Client: A tryptophan in a helix is the most distinctive residue at this site, a broad aromatic surface with leucines and phenylalanines nearby. The target is a NUDIX domain protein from Alphaproteobacteria, possibly just one domain of it, and the binder is a 76-residue minibinder.
Target sequence: MAQLYSAIDTRTSWFQNLLLLFRRPSRLQIAALCHRLRDGEREVLLVTTKSTHRWILPKGWPIMSLKAHHTAAVEAFEEAGVIGNAQKKPFASFQSHKGGEGGLQLRTEVLVFLVDVESTTSSFPDKDERDVRWLPIQEAMRLAGDPGLVKVLRKLENLPN
Starting binder: MFEEIMKELTTEENLLEFKAVLAEGDPKKARRVIKETFEKVLEKHPELSEEEREEYKKLLNGFLDEVFFMNFGINQ

Here is the predicted structure of the unmutated complex.
Amino acid sequence: MAQLYSAIDTRTSWFQNLLLLFRRPSRLQIAALCHRLRDGEREVLLVTTKSTHRWILPKGWPIMSLKAHHTAAVEAFEEAGVIGNAQKKPFASFQSHKGGEGGLQLRTEVLVFLVDVESTTSSFPDKDERDVRWLPIQEAMRLAGDPGLVKVLRKLENLPN
Amino acid sequence: MFEEIMKELTTEENLLEFKAVLAEGDPKKARRVIKETFEKVLEKHPELSEEEREEYKKLLNGFLDEVFFMNFGINQ
Repeated sequence: MAQLYSAIDTRTSWFQNLLLLFRRPSRLQIAALCHRLRDGEREVLLVTTKSTHRWILPKGWPIMSLKAHHTAAVEAFEEAGVIGNAQKKPFASFQSHKGGEGGLQLRTEVLVFLVDVESTTSSFPDKDERDVRWLPIQEAMRLAGDPGLVKVLRKLENLPN
Repeated sequence: MFEEIMKELTTEENLLEFKAVLAEGDPKKARRVIKETFEKVLEKHPELSEEEREEYKKLLNGFLDEVFFMNFGINQ
């Protein structure tokens, strides 16, 4: 430990970023950014939280037996009735204020995967427990309450094509 | 040169992939993915001597030994 720290400048950004992978545990959720083209306009899907009715991405805790992008596809189906293919490569991440217990607001990191939508169904586990809306990206940004989610939506808007 | 190699290892794209693997709950796999990515970065630098490559691998392994032990209780 001491020898490693003396050989490496611990103030460097790469060192801090790599260290933070391991020191910001535990509260990681996986989200699906479902998107589609409709009449030349890209739309994204948002759902409401069950209790506070905030507009968020479909998301949940990692499922131990699944790769992270498969978890994203599961959450898209269970919360929004989306049937599609989650891209294996993560799209973005952001910090969320959800997940605080005991009055302490803990940071939860949300790891976002793009989901290419094949179809939707009206028969899914969370039907009638959440509102589900397809929205143009600009409208989704206005509806989203989390600055981190707005940045992710802007990243999608800025992709070429 | 080690700092440059580490900057290439820790791009936003690579960090997202490391986060995804860590989220799967398999720390040994996560360590393996980080080491494999490091090897790919080293291969982009043919100017490095074999002695330099071995030294950089040692530095990375030392770092990973410490953080994986502290966070997951894993020795090599």
What holds the two together at the outset?

Consultant: One caution first: the structures and rankings here all come from a prediction model, and no experiment has tested them. In the starting model, the tryptophan is the target's Trp14, and the binder's Phe2, Met6 and Thr10 rest on it. Helix 2 of the binder does much of the remaining work. Its Leu16 sits against the target's Pro90, Ala92 and Ser93, Phe18 meets Leu21, Leu22 meets Phe22, and Lys19 forms a salt bridge with Glu109. From helix 4, Phe63 reaches the target's Phe15, Leu18 and Leu19, while Val67, Phe68, Asn71 and Phe72 gather around Phe22. One awkward spot is the binder's Lys29, which lies close to the target's Lys67, positive against positive. This design is the first baseline.

Client: Start with M6F/L16K/A23G, one edit in helix 1 and two in helix 2. Does the variant outperform the baseline at binding?

Consultant: No, it is predicted to underperform, so the baseline stays. Before the edits, Met6 covers Trp14, Leu16 lies on Pro90, Ala92 and Ser93, and Ala23 touches Leu28. The model finds no reliable placement for the variant, so its new contacts can't be read. A likely factor is Lys16, which puts a charge where an uncharged leucine had been resting on mostly nonpolar neighbors.

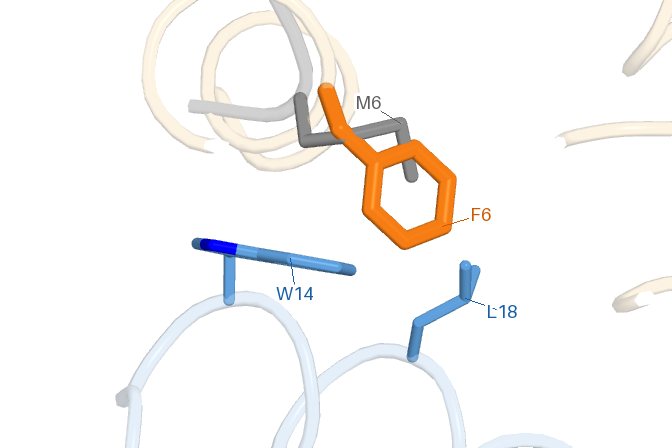
M6F, with the variant laid onto the earlier design's pose, near the target's Trp14 and Leu18; the old side chain is gray, the new one orange and the target's residues blue. Dashes in these pictures mark polar contacts in a single prediction; a bond that most other predictions lack is treated as absent in the text.

Client: Next is L15A/F18P/F68P, with two edits in helix 2 and one in helix 4. Assess whether it damages binding to the target.

Consultant: It does; binding is predicted to suffer, and the baseline is kept. Leu15 had been touching the target's Asn17 and Leu21, Phe18 had been on Leu21, and Phe68 on Phe22. No trustworthy pose emerges for the variant. Proline fits poorly inside a helix, so the two prolines probably disturb the segments that present these side chains, though the trial can't separate them from L15A.

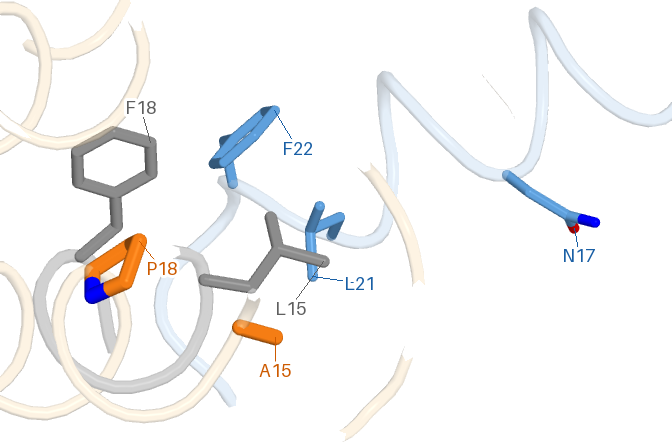
L15A and F18P beside the target's Asn17, Leu21 and Phe22.

Client: Now K29E/L59Q/L60F, where the first edit is in helix 3 and the others are in helix 4. Does the binder bind the target better with these?

Consultant: Yes, far better by prediction, and this variant becomes the baseline. None of the three new side chains holds a steady contact with the target. The change shows up next door: the binder's Glu24 now forms a salt bridge with Lys67 and rests on Ala68, while Lys19 loses its hydrogen bond to Ser93. Removing a positive charge near Lys67 plausibly helps, but the three edits came together, so the credit can't be assigned.

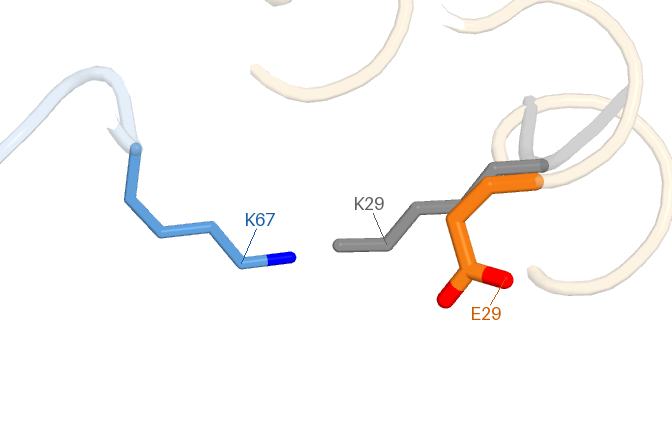
K29E near the target's Lys67.

Client: I was wondering whether you might tell me if L16F/L22Y, both in helix 2, makes this binder a weaker binder of the target.

Consultant: Yes, a much weaker binder, according to the model, so the baseline holds. There, Leu16 touches Pro90, Ala92, Ser93 and Leu111, and Leu22 lies on Phe22. With both edits the interface can't be placed with confidence. Both replacements are larger than leucine, and my inference is that these spots have little room for an added ring.

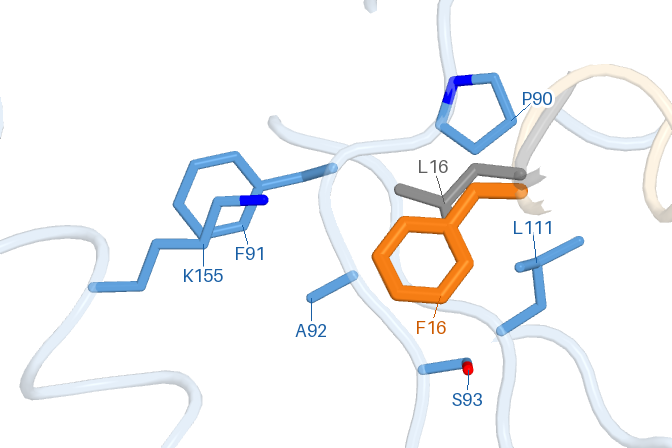
L16F among the target's Pro90, Ala92, Ser93 and Leu111.

Client: Consider M6F/E17I/E24T, in helices 1, 2 and 2. Tighter or looser binding after that?

Consultant: Looser, and by a wide margin in the predictions; the baseline remains. Glu17 has only a light touch on Lys89 and Pro90, and Met6 sits on Trp14. Glu24 does more: it rests on Lys67 and Ala68, pairs with Lys67's charge and hydrogen-bonds to the backbone of Ala68. The variant has no dependable pose. Threonine is shorter and uncharged, so losing the pairing with Lys67 is a reasonable suspect, though not an isolated one.

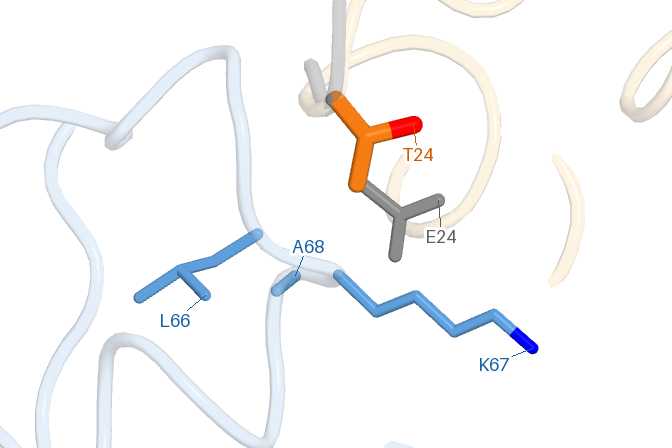
E24T by the target's Leu66, Lys67 and Ala68.

Client: Then L16Y/G25S/F63D: helix 2, the loop after it, and helix 4. Would you expect this to loosen the binder's hold on the target?

Consultant: Yes, it is expected to loosen it severely, and the baseline is unchanged. Leu16 lies on Pro90, Ala92, Ser93 and Leu111, and Phe63 covers Phe15 and Leu18, while Gly25 has no lasting contact. The model can't settle on a pose for the variant. Asp63 would place a negative charge against an aromatic ring and a leucine, which is probably a poor match.

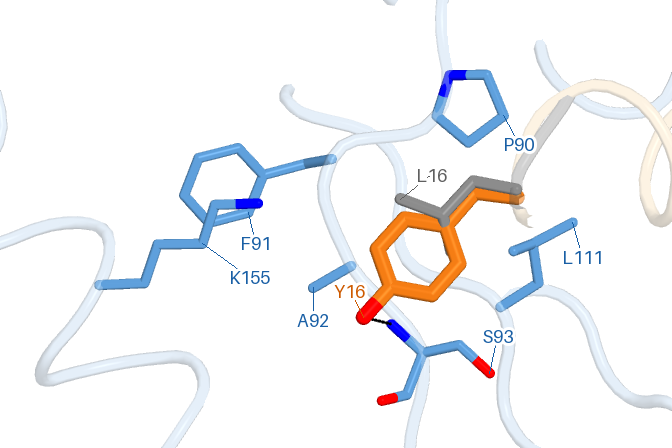
L16Y among the target's Pro90, Ala92, Ser93 and Leu111.

Client: What about M6G/A20V, in helix 1 and helix 2? Does the variant outperform the baseline at binding?

Consultant: No, the two are predicted to perform alike, and the baseline is retained. Gly6 has almost nothing left to offer Trp14, where Met6 had lain across it. Val20, in contrast, sits firmly on Pro90 and Phe113, where Ala20 had made only faint contacts. Phe18 also gains Leu18, Tyr56 gains Ala7 and Gln59 gains Tyr5. The added contacts may offset the loss at Trp14.

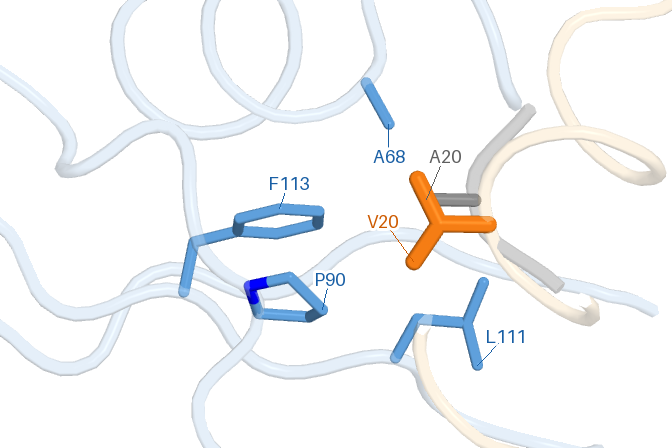
A20V facing the target's Pro90 and Phe113, with Ala68 and Leu111 nearby.

Client: Assess whether L22F/N71L, in helix 2 and helix 4, damages binding to the target.

Consultant: It does; binding is predicted to be worse, and the baseline stands. Both new side chains still lie on Phe22, as the old ones did. The losses are elsewhere: Thr10 leaves Trp14, Lys19 leaves Leu21 and Phe63 leaves Phe15. Perhaps the larger Phe22 of the binder shifts its surroundings, but with two edits made together that is only a guess.

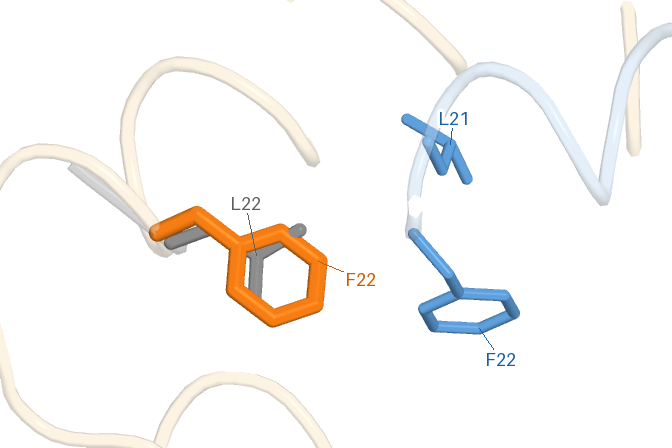
L22F against the target's Leu21 and Phe22.

Client: Does the binder bind the target better with L16E/E24F, both in helix 2?

Consultant: No, far worse in the predictions, so the baseline carries on. Leu16 gives up its place on Pro90, Ala92, Ser93 and Leu111, and Glu24 its salt bridge with Lys67 and its hydrogen bond to Ala68's backbone. What replaces them is unclear, since the pose is unreliable. The pair adds a negative charge at a largely nonpolar patch and removes one beside a lysine, which looks like a mismatch at both ends.

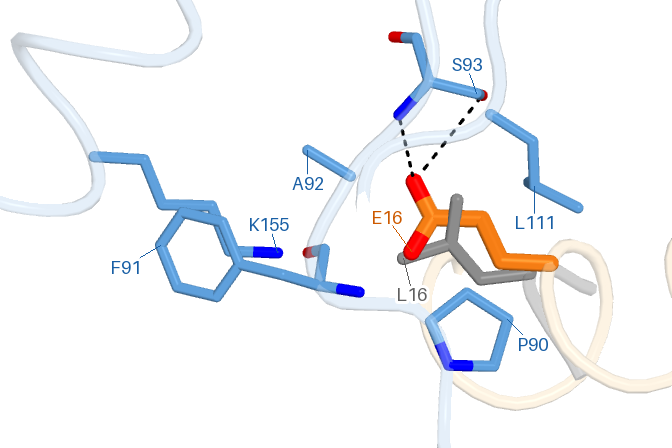
L16E among the target's Pro90, Ala92, Ser93 and Leu111.

Client: I was wondering whether you might tell me if A20F/E24L, again in helix 2, makes this a weaker binder of the target.

Consultant: Yes, a far weaker one as modelled, and the baseline is kept. Ala20 lightly meets Ala68, Pro90, Leu111 and Phe113, while Glu24 holds Lys67 and Ala68. The model gives no firm pose with the edits in place. Leucine can't answer Lys67's positive charge as glutamate does, which may explain part of the drop; the contribution of Phe20 can't be separated.

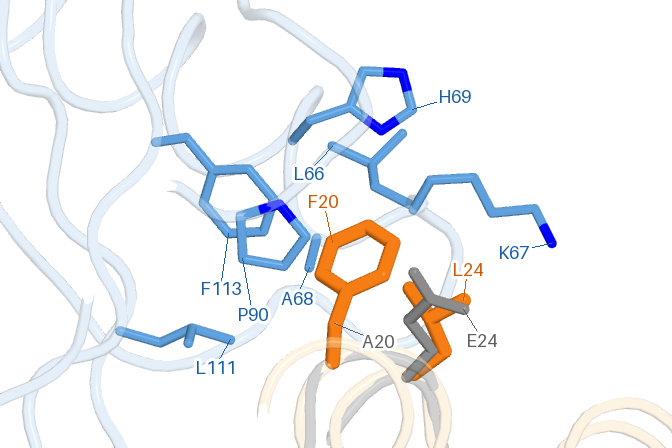
A20F and E24L, laid onto the earlier design's pose, near the target's Lys67, Ala68, Pro90 and Phe113.

Client: And L16N/A20W, one helical turn apart in helix 2: tighter or looser binding?

Consultant: Looser, and greatly so by prediction; the baseline survives. Leu16 and Ala20 sit over neighboring parts of the target, the first on Pro90, Ala92, Ser93 and Leu111, the second grazing Ala68, Pro90, Leu111 and Phe113. The variant's placement is too uncertain to interpret. Tryptophan is vastly larger than alanine, so crowding is a fair inference, with polar Asn16 a possible second cause.

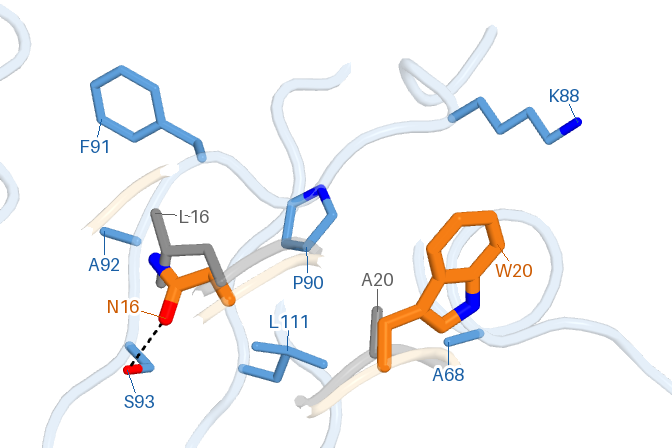
L16N and A20W near the target's Ala68, Pro90, Ala92, Ser93 and Leu111.

Client: Take T10V/F68I, in the loop before helix 2 and in helix 4. Would you expect it to loosen this binder's hold on the target?

Consultant: No, it is expected to tighten it by a large step, and this variant becomes the baseline. Thr10 had touched Trp14 and Leu18; Val10 rests on Leu21 and Phe22. Ile68 loses Phe68's contact with Phe22, yet Phe18 moves from Leu21 onto Phe22. Phe2 gains Trp14 and Met6 gains Leu18, while Lys7 leaves Trp14 and Lys19 leaves Leu21. Nonpolar valine probably suits Leu21 and Phe22 better than threonine, but F68I arrived with it.

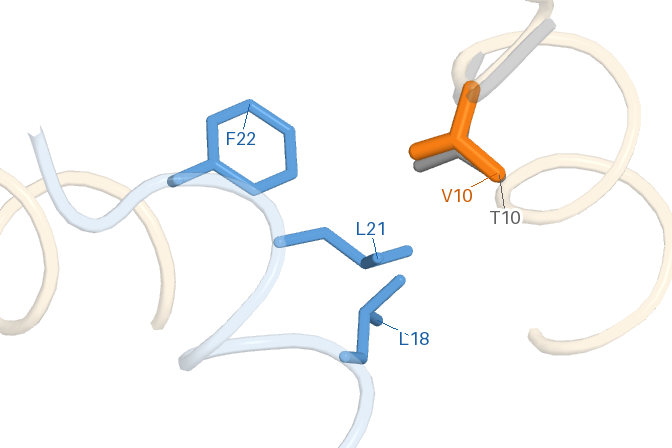
T10V, with the old binder laid onto the new pose, beside the target's Leu18, Leu21 and Phe22.

Client: From there, E3T/E24R, in helix 1 and helix 2. Does the variant outperform the baseline at binding?

Consultant: No, it is predicted to underperform badly, so the baseline stays. Thr3 keeps Glu3's contact with Trp14. Arg24 still lies along Lys67 but loses Ala68, including the hydrogen bond to its backbone. Glu29's salt bridge with Lys67 also goes, as do Lys19's contact with Leu28 and the hydrogen bond from Leu22's backbone to Arg24 of the target. New links from Glu12 to Lys155 and Lys19 to Ser93 don't compensate. Arginine beside Lys67 sets like charges together, a probable cost.

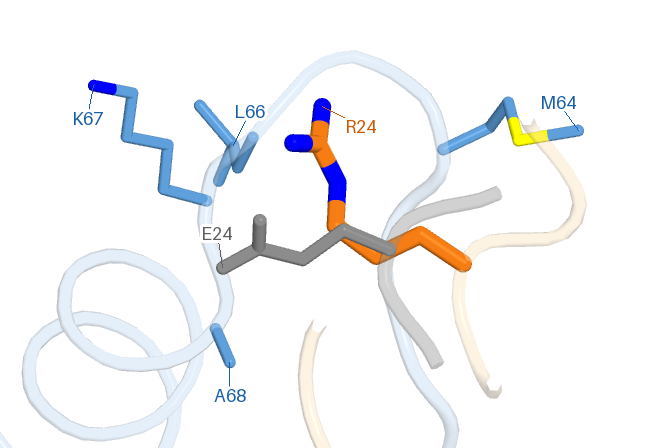
E24R by the target's Lys67 and Ala68, with Met64 and Leu66 nearby.

Client: Assess whether E24R/E29R/V67A, in helices 2, 3 and 4, damages binding to the target.

Consultant: It does; a severe loss is predicted, and the baseline is retained. Glu24 holds Lys67 and Ala68, Glu29 forms a salt bridge with Lys67, and Val67 lies on Leu19 and Phe22. The variant's pose can't be trusted. Two arginines in place of two glutamates near a lysine likely bring repulsion, though V67A also trims a nonpolar contact.

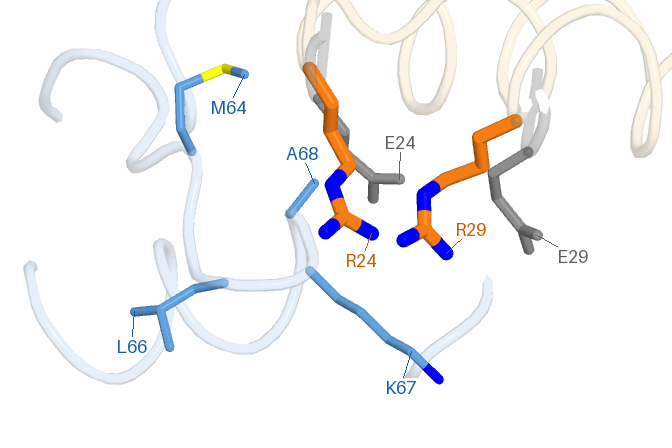
E24R and E29R around the target's Lys67 and Ala68.

Client: Does the binder bind the target better with L15Q/E55Y, in helix 2 and helix 4?

Consultant: No, worse by prediction, and the baseline remains. Position 15 only skims Leu21, with either side chain. Tyr55 actually gains something: it rests on Leu4 and hydrogen-bonds to that residue's backbone, where Glu55 had no steady contact. The contacts therefore don't explain the decline.

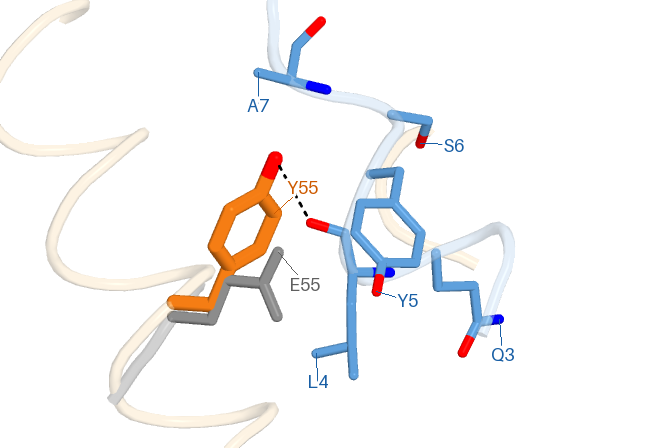
E55Y at the target's Leu4, with Gln3 and Tyr5 nearby.

Client: I was wondering whether you might tell me if V10A/K19S, in the loop and helix 2, makes this a weaker binder of the target.

Consultant: Yes, a weaker binder is predicted, and the baseline holds. Ala10 only grazes Leu18 and Leu21, where Val10 had settled on Leu21 and Phe22. Ser19 gives up Pro25, Leu28 and the salt bridge with Glu109, keeping a slight touch on Leu111. Leu9 and Leu15 pick up Phe22, but Leu22 lets it go. Both replacements are smaller, and serine has no charge to offer Glu109, so reduced reach is a sensible reading.

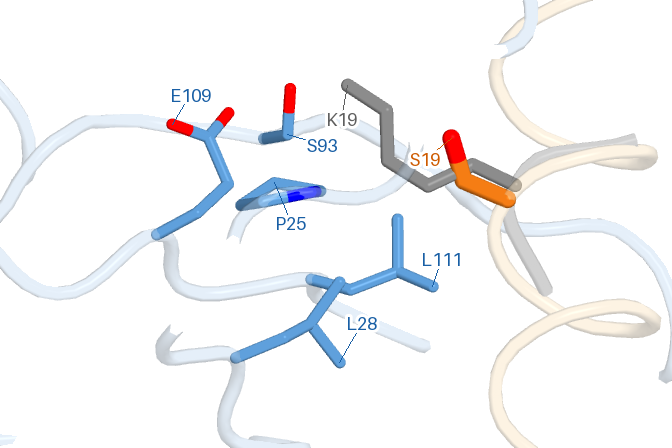
K19S near the target's Pro25, Leu28 and Glu109.

Client: Last, F18L/M70V, in helix 2 and helix 4. Tighter or looser binding?

Consultant: Looser, by a large predicted margin, so the baseline is kept. Leu18 still reaches Phe22. Val70 keeps Leu19 but drops Phe22 and Arg23, which Met70 had covered. Lys19 also leaves Pro25 and Leu28, and Leu22 trades Phe22 for Arg24. Leu9's new contact with Phe22 doesn't make up for this. The smaller side chains probably cover less surface, and leucine lacks phenylalanine's ring.

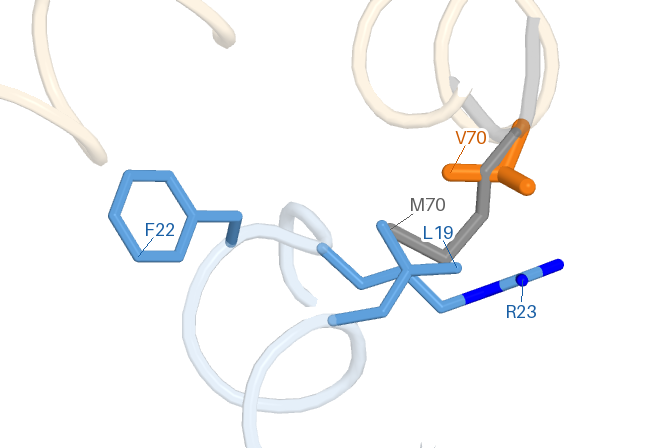
M70V beside the target's Leu19, Phe22 and Arg23.

Client: So which design finishes as the overall best?

Consultant: The one carrying K29E/L59Q/L60F and T10V/F68I, predicted to bind far better than the starting binder.
Final design: MFEEIMKELVTEENLLEFKAVLAEGDPKEARRVIKETFEKVLEKHPELSEEEREEYKKQFNGFLDEVIFMNFGINQ

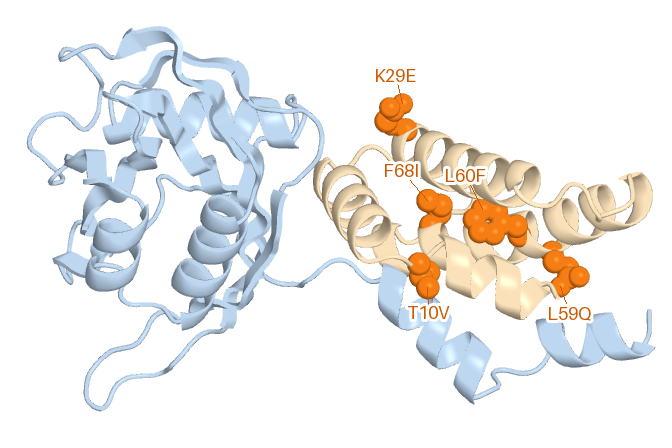
The whole final complex, with the target pale blue, the binder pale orange and the side chains that differ from the start shown as orange spheres.

Client: What does this target want from a binder?

Consultant: The predictions favor nonpolar side chains across Trp14, Leu18, Leu19, Leu21 and Phe22. In the final model, Phe2, Met6, Val10, Phe18, Leu22, Phe63, Val67 and Met70 supply them. At position 10, valine looks better than threonine or alanine. Position 6 seems more forgiving, since glycine was tolerated alongside A20V.

Leucine is the safest choice at 16, over Pro90, Ala92 and Ser93: variants with lysine, glutamate, asparagine, phenylalanine or tyrosine there all fell behind. Position 20 should stay small; valine held level, while variants with phenylalanine or tryptophan dropped sharply.

Charge matters at the edges. Lys67 favors acids at 24 and 29, and every variant replacing Glu24 lost heavily. Glu109 favors a lysine at 19. Avoid arginine near Lys67, charge against the nonpolar patches, and proline within the contacting helices. Most of these edits were tried in company, so each lesson is a strong hint rather than an isolated effect.